User: The target is peptide methionine sulfoxide reductase MsrA, whose catalytic cysteine helps repair oxidized methionine. How does this 63-residue minibinder sit around that cysteine?

Target: MSLRLPHLFLFAVLAICGSGLRPAAAAAEVAAPAAHNEVITLGGGCFWCLEAVYTELKGVTKVESGYAGGTVANPDYRQVSSGSTGHAEVVQITFDPAQLSLENLLRVYFTIHDPTTLNRQGNDAGTQYRSIAFYRDDKQKAAIDNAIAETAASNEWTGKIVTQVVPFKVFYKAENYHQQYFELHGEEPYCQLVISPKIAKFRKHFHDLLKTS

Starting binder: MAYEFTEEDVRTLLDEEGFEEFMRFVDSGRDKEAEVYRAFSSKPPHMLFLILAAYRSLRRQRQ

Model: The binder's fourth helix sets His46 against that cysteine, target Cys46, and Leu50 against target Trp48, Tyr77 and Tyr177. Its first helix brings Asp9, Thr12 and Leu13 to the same Tyr177. All structures and binding effects here come from computation, not measurement.

User: What does Pro45Glu/His46Gln do to the binder?

Model: The pair is predicted to boost binding and is carried forward. Binder His46 hydrogen-bonds to target Asp124 and Tyr129, while Gln46 bonds to target Tyr77, Glu89 and Tyr129. Its flexible amide, both donor and acceptor, may suit this pocket better. Binder Glu45 also touches target Tyr190, where proline has no stable partner, so neither swap can take sole credit.

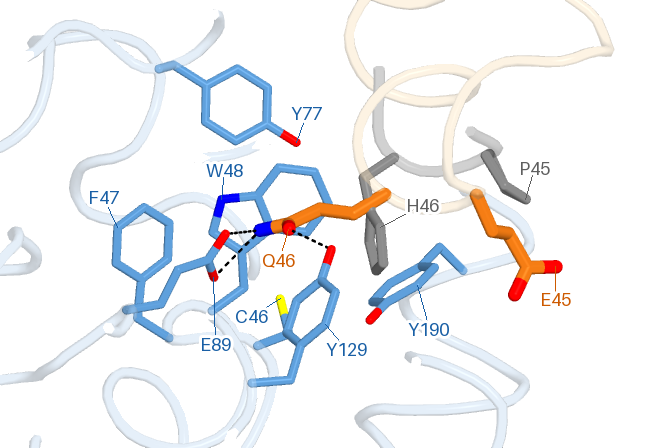
Pro45Glu/His46Gln beside target Cys46, Tyr77, Glu89 and Tyr129, with old side chains gray, new ones orange and target residues blue. Here and below, any dashes link polar atoms that lie close in one sampled model; the text follows the consensus of the predictions, so the two can differ.

User: On that design, what about Leu14Gln/Phe49Trp?

Model: This step is computed to be highly unfavorable, and no reliable complex emerges. Binder Leu14 only grazes target Arg78, while Phe49 rests on target Pro189 and Tyr190. Tryptophan may be too large there, or losing leucine may disturb the binder's fold.

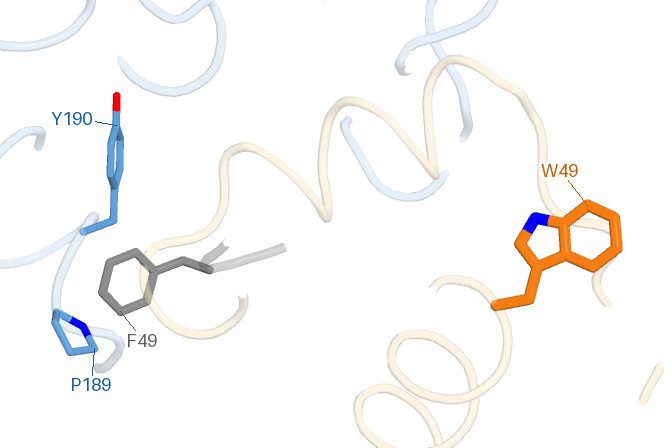
Phe49Trp laid onto the earlier pose, beside target Pro189 and Tyr190.

User: And Thr12Tyr/Asp15Lys?

Model: That variant is far less likely to bind, by the model, and its placement is uncertain. Binder Thr12 hydrogen-bonds to target Tyr177 and, backbone to backbone, to Arg78. Tyrosine could crowd that close approach, while lysine at binder position 15 could repel the arginine.

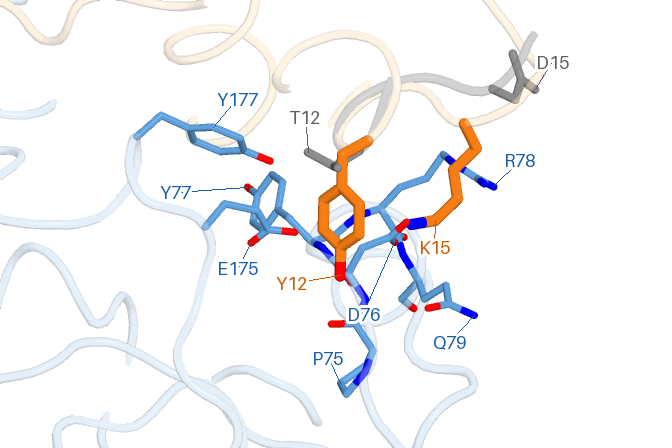
Thr12Tyr/Asp15Lys overlaid on the earlier pose, near target Asp76, Arg78 and Tyr177.

User: How does Asp9Asn fare alone?

Model: It is predicted to diminish binding sharply, leaving no dependable pose. Binder Asp9 lies against target Tyr177. Asparagine is about the same size but neutral, which suggests the carboxylate matters, though that contact does not explain why.

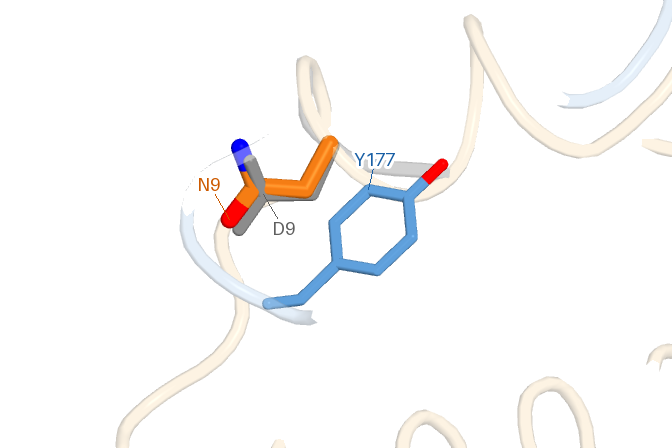
Asp9Asn placed on the earlier pose, next to target Tyr177.

User: What happens with Arg11Asp/Thr12Tyr?

Model: The result is far inferior by the score, again without a trustworthy complex. Binder Arg11 only brushes target Arg78, whereas Thr12 nestles against target Asp76 and Glu175. Tyrosine at position 12 is common to both pairs and so is the natural suspect, but it is not tested alone.

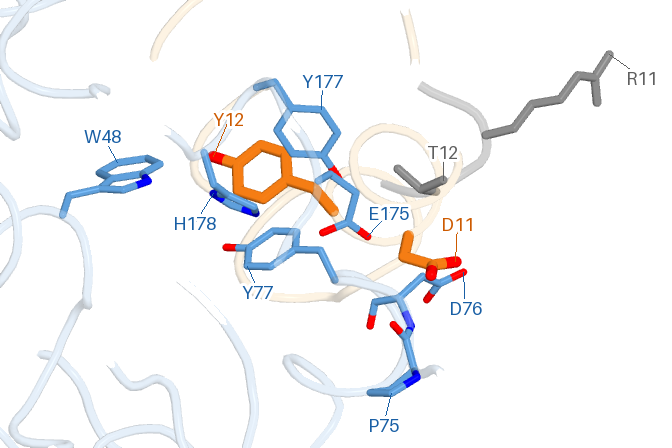
Arg11Asp/Thr12Tyr superimposed on the earlier pose, near target Asp76, Glu175 and Tyr177.

User: What does Asp15Trp do?

Model: It is predicted to be harmful. Either side chain in this binder loop touches target Arg78, but with tryptophan, binder Thr12 loses its backbone bond to that arginine and its contact with target Glu175. The large ring seems to unseat the nearby helix.

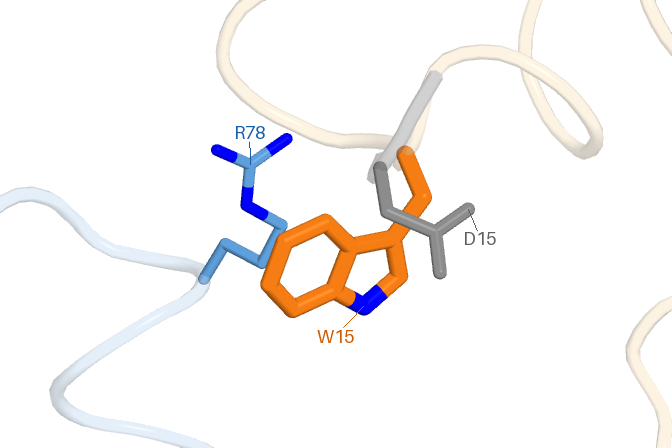
Asp15Trp beside target Arg78.

User: How about Leu13Ile?

Model: This swap is computed to be favorable and joins Pro45Glu/His46Gln in the best design so far. Just before it, binder Leu13 touches only target Tyr77; isoleucine reaches Tyr177 too, perhaps because branching nearer the backbone fits these rings better. Binder Gln46 also gains a backbone hydrogen bond with target Asp124, although binder Leu50 loses touch with target Tyr181.

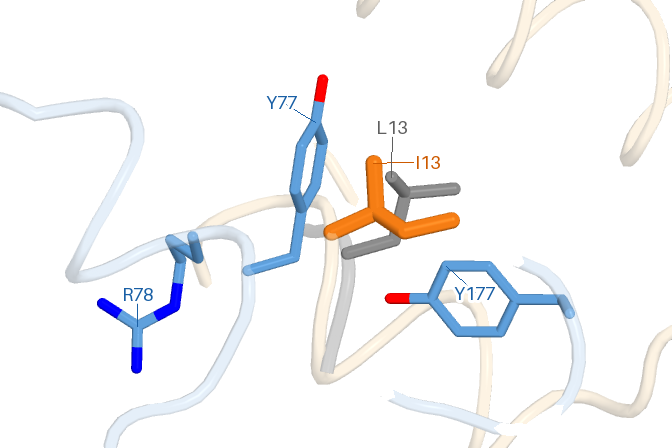
Leu13Ile among target Tyr77, Arg78 and Tyr177.

User: From there, what comes of Ile13Gln/Leu50Ile?

Model: Binding is predicted to diminish greatly. Binder Gln13 still touches both tyrosines and adds a hydrogen bond to target Tyr177, while Ile50 keeps leucine's partners and adds target Tyr181. The new bond may not repay the cost of burying a polar amide between aromatic rings.

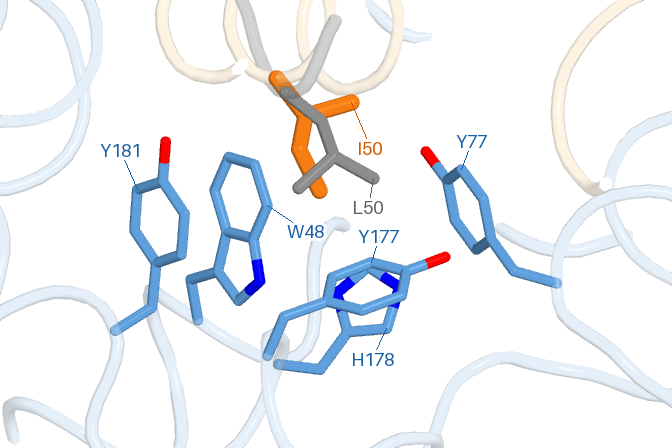
Leu50Ile among target Trp48, Tyr77, Tyr177 and Tyr181.

User: And Ile13Leu/Leu50Ile?

Model: It is inferior by the score to the best design so far. Binder Leu13 touches both tyrosines, and Ile50 trades target Tyr77 for His178 and Tyr181. Undoing Leu13Ile could account for the drop, so the effect of Ile50 is unclear. This variant differs from the previous one only at position 13 and suffers less, which favors leucine over glutamine there.

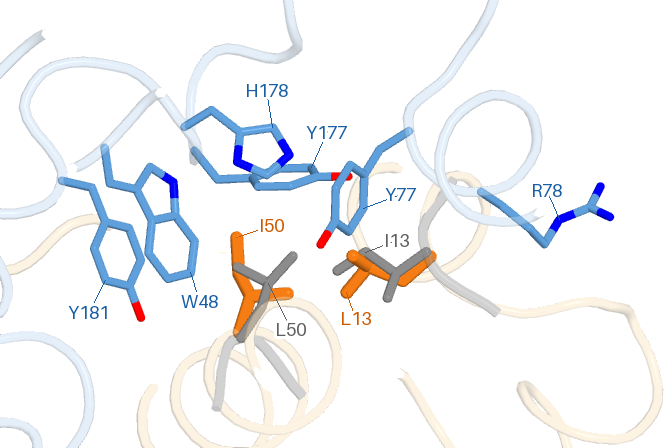
Ile13Leu/Leu50Ile near target Trp48, Tyr77, Tyr177 and His178.

User: What is the outcome for Ile13Asn/Asp15Pro?

Model: By the model, it is much less likely to bind. Binder Asn13 makes only glancing contacts in place of isoleucine's packing, and binder Asp9 and Thr12 lose their hold on target Tyr177. A new salt bridge from binder Glu16 to target Arg78 does not compensate. The short polar side chain, proline's rigid backbone or both may be responsible.

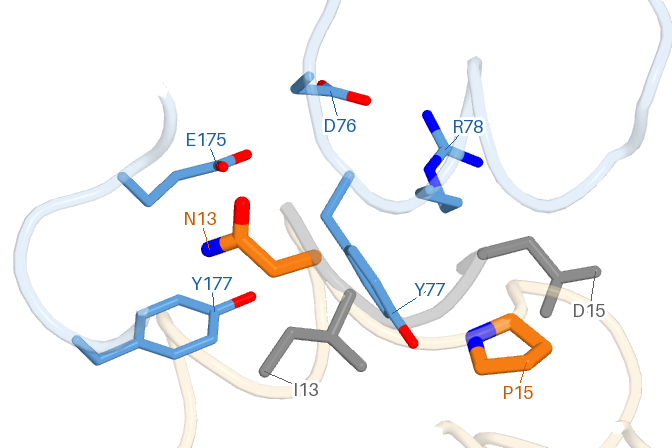
Ile13Asn/Asp15Pro near target Tyr77, Arg78 and Tyr177.

User: How does Glu45His/Leu50Phe compare?

Model: This step is computed to be unfavorable. Binder His45 removes a negative charge near target Asp124, and Phe50 adds contacts with target His178 and Tyr181. However, binder Phe5 leaves target Tyr177 and binder Thr12 leaves target Asp76. The added bulk may displace the binder's first segment, though the swaps cannot be separated.

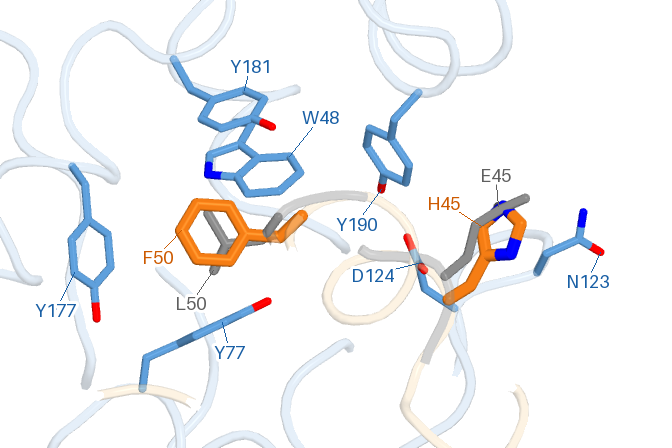
Glu45His/Leu50Phe with target Trp48, Asp124, Tyr181 and Tyr190.

User: What about Asp15Phe?

Model: It is predicted to be harmless but no gain, so aspartate stays. Phenylalanine leans on target Arg78, which binder Asp15 now only skims, and binder Thr12 keeps its backbone bond. The position apparently accepts some aromatic bulk, although tryptophan is unfavorable in the earlier design.

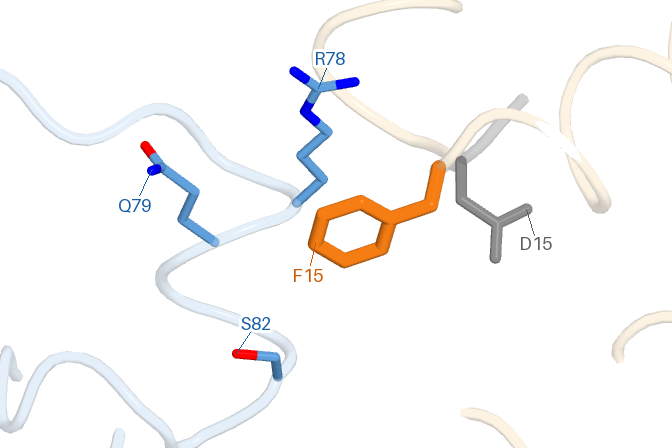
Asp15Phe beside target Arg78, Gln79 and Ser82.

User: What does Gln46Glu change?

Model: Predicted binding is about the same, and glutamine is kept. Glutamate preserves the hydrogen bonds to target Tyr77 and Tyr129, but loses the one to target Glu89 and sets a like charge beside it. Shape and the tyrosine bonds may count for more than charge here.

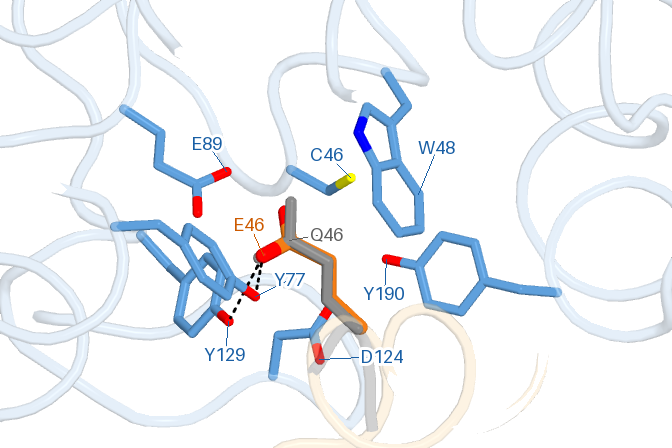
Gln46Glu among target Cys46, Tyr77, Glu89 and Tyr129.

User: And Met1Ala/Asp9Tyr?

Model: Together they are predicted to be very harmful. Binder position 1 hardly reaches target Leu184 either way. Tyr9 still meets target Tyr177, but binder Tyr3 and Thr12 lose target Asn176 and Asp76, respectively. Given Asp9Asn, the missing carboxylate is the likelier cause.

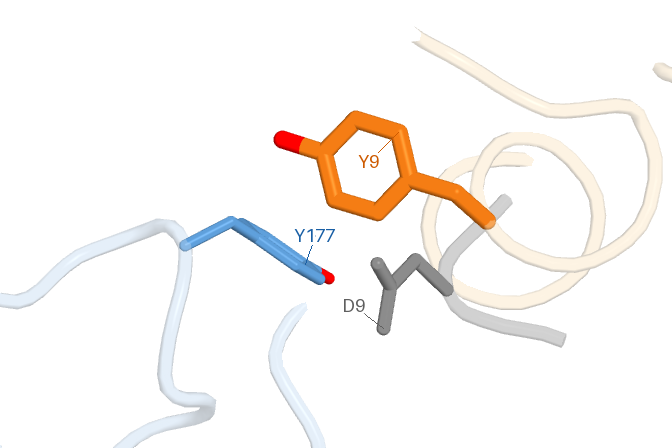
Asp9Tyr against target Tyr177.

User: How does Phe5Met/Thr12Phe turn out?

Model: By the score, it is far inferior. Binder Met5 keeps the contact with target Tyr177, but Phe12 gives up threonine's hydrogen bonds and merely grazes target Arg78. This fits the idea that position 12 has no room for a ring, though methionine may contribute.

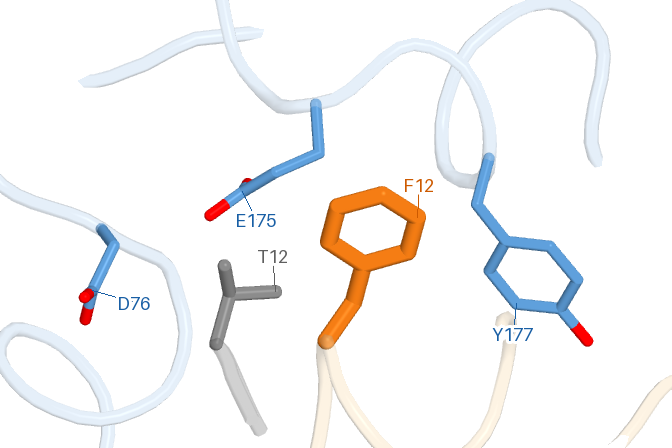
Thr12Phe near target Asp76, Glu175 and Tyr177.

User: What happens with Glu45Trp?

Model: The swap is computed to be neutral and is not kept. Tryptophan removes the like charge near target Asp124 and spreads from target Tyr190 onto Leu193 and Val194. The contacts do not explain why this brings no gain.

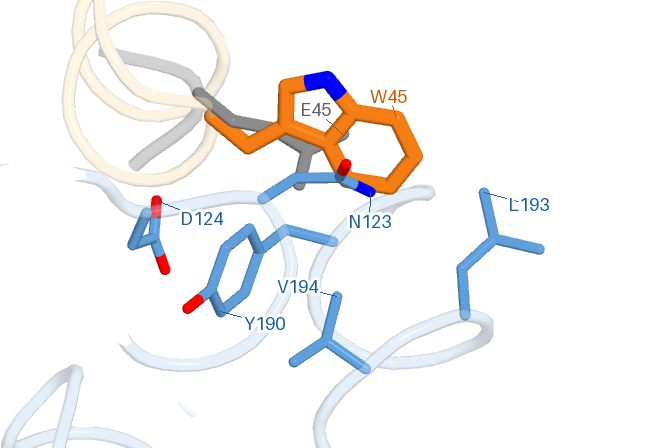
Glu45Trp beside target Asp124, Tyr190, Leu193 and Val194.

User: Which design is best overall, and what does this target want from a binder?

Model: The best carries Leu13Ile/Pro45Glu/His46Gln. It is far superior to the start by the score, and its interface is predicted with confidence.

Its sequence: MAYEFTEEDVRTILDEEGFEEFMRFVDSGRDKEAEVYRAFSSKPEQMLFLILAAYRSLRRQRQ

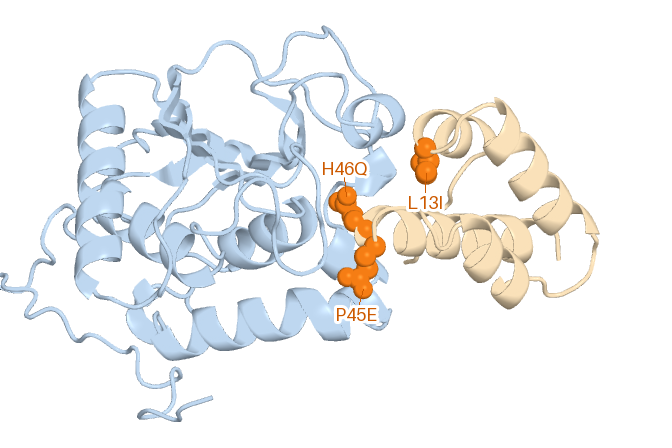
The final complex, with the target pale blue, the binder pale orange and the side chains of Leu13Ile/Pro45Glu/His46Gln as orange spheres.

The predictions favor a binder that holds two neighboring patches. In the pocket around target Cys46, they favor glutamine or glutamate at binder position 46, hydrogen-bonding to target Tyr77 and Tyr129. Binder Phe49 and Leu50 cover the aromatic rim, and variants that replace them fare worse, though always alongside another swap.

Around target Tyr177, they favor aspartate at binder position 9, a small hydrogen-bonding threonine at 12 and a hydrophobic side chain at 13, with isoleucine ahead of leucine. Binder positions 45 and 15 are more tolerant, accepting tryptophan and phenylalanine, respectively.

The predictions argue against losing the carboxylate at binder position 9, polar amides at 13, tryptophan at 15 and probably any aromatic ring at 12. Extra contacts alone are a poor guide, since several variants add them with no rise in predicted binding.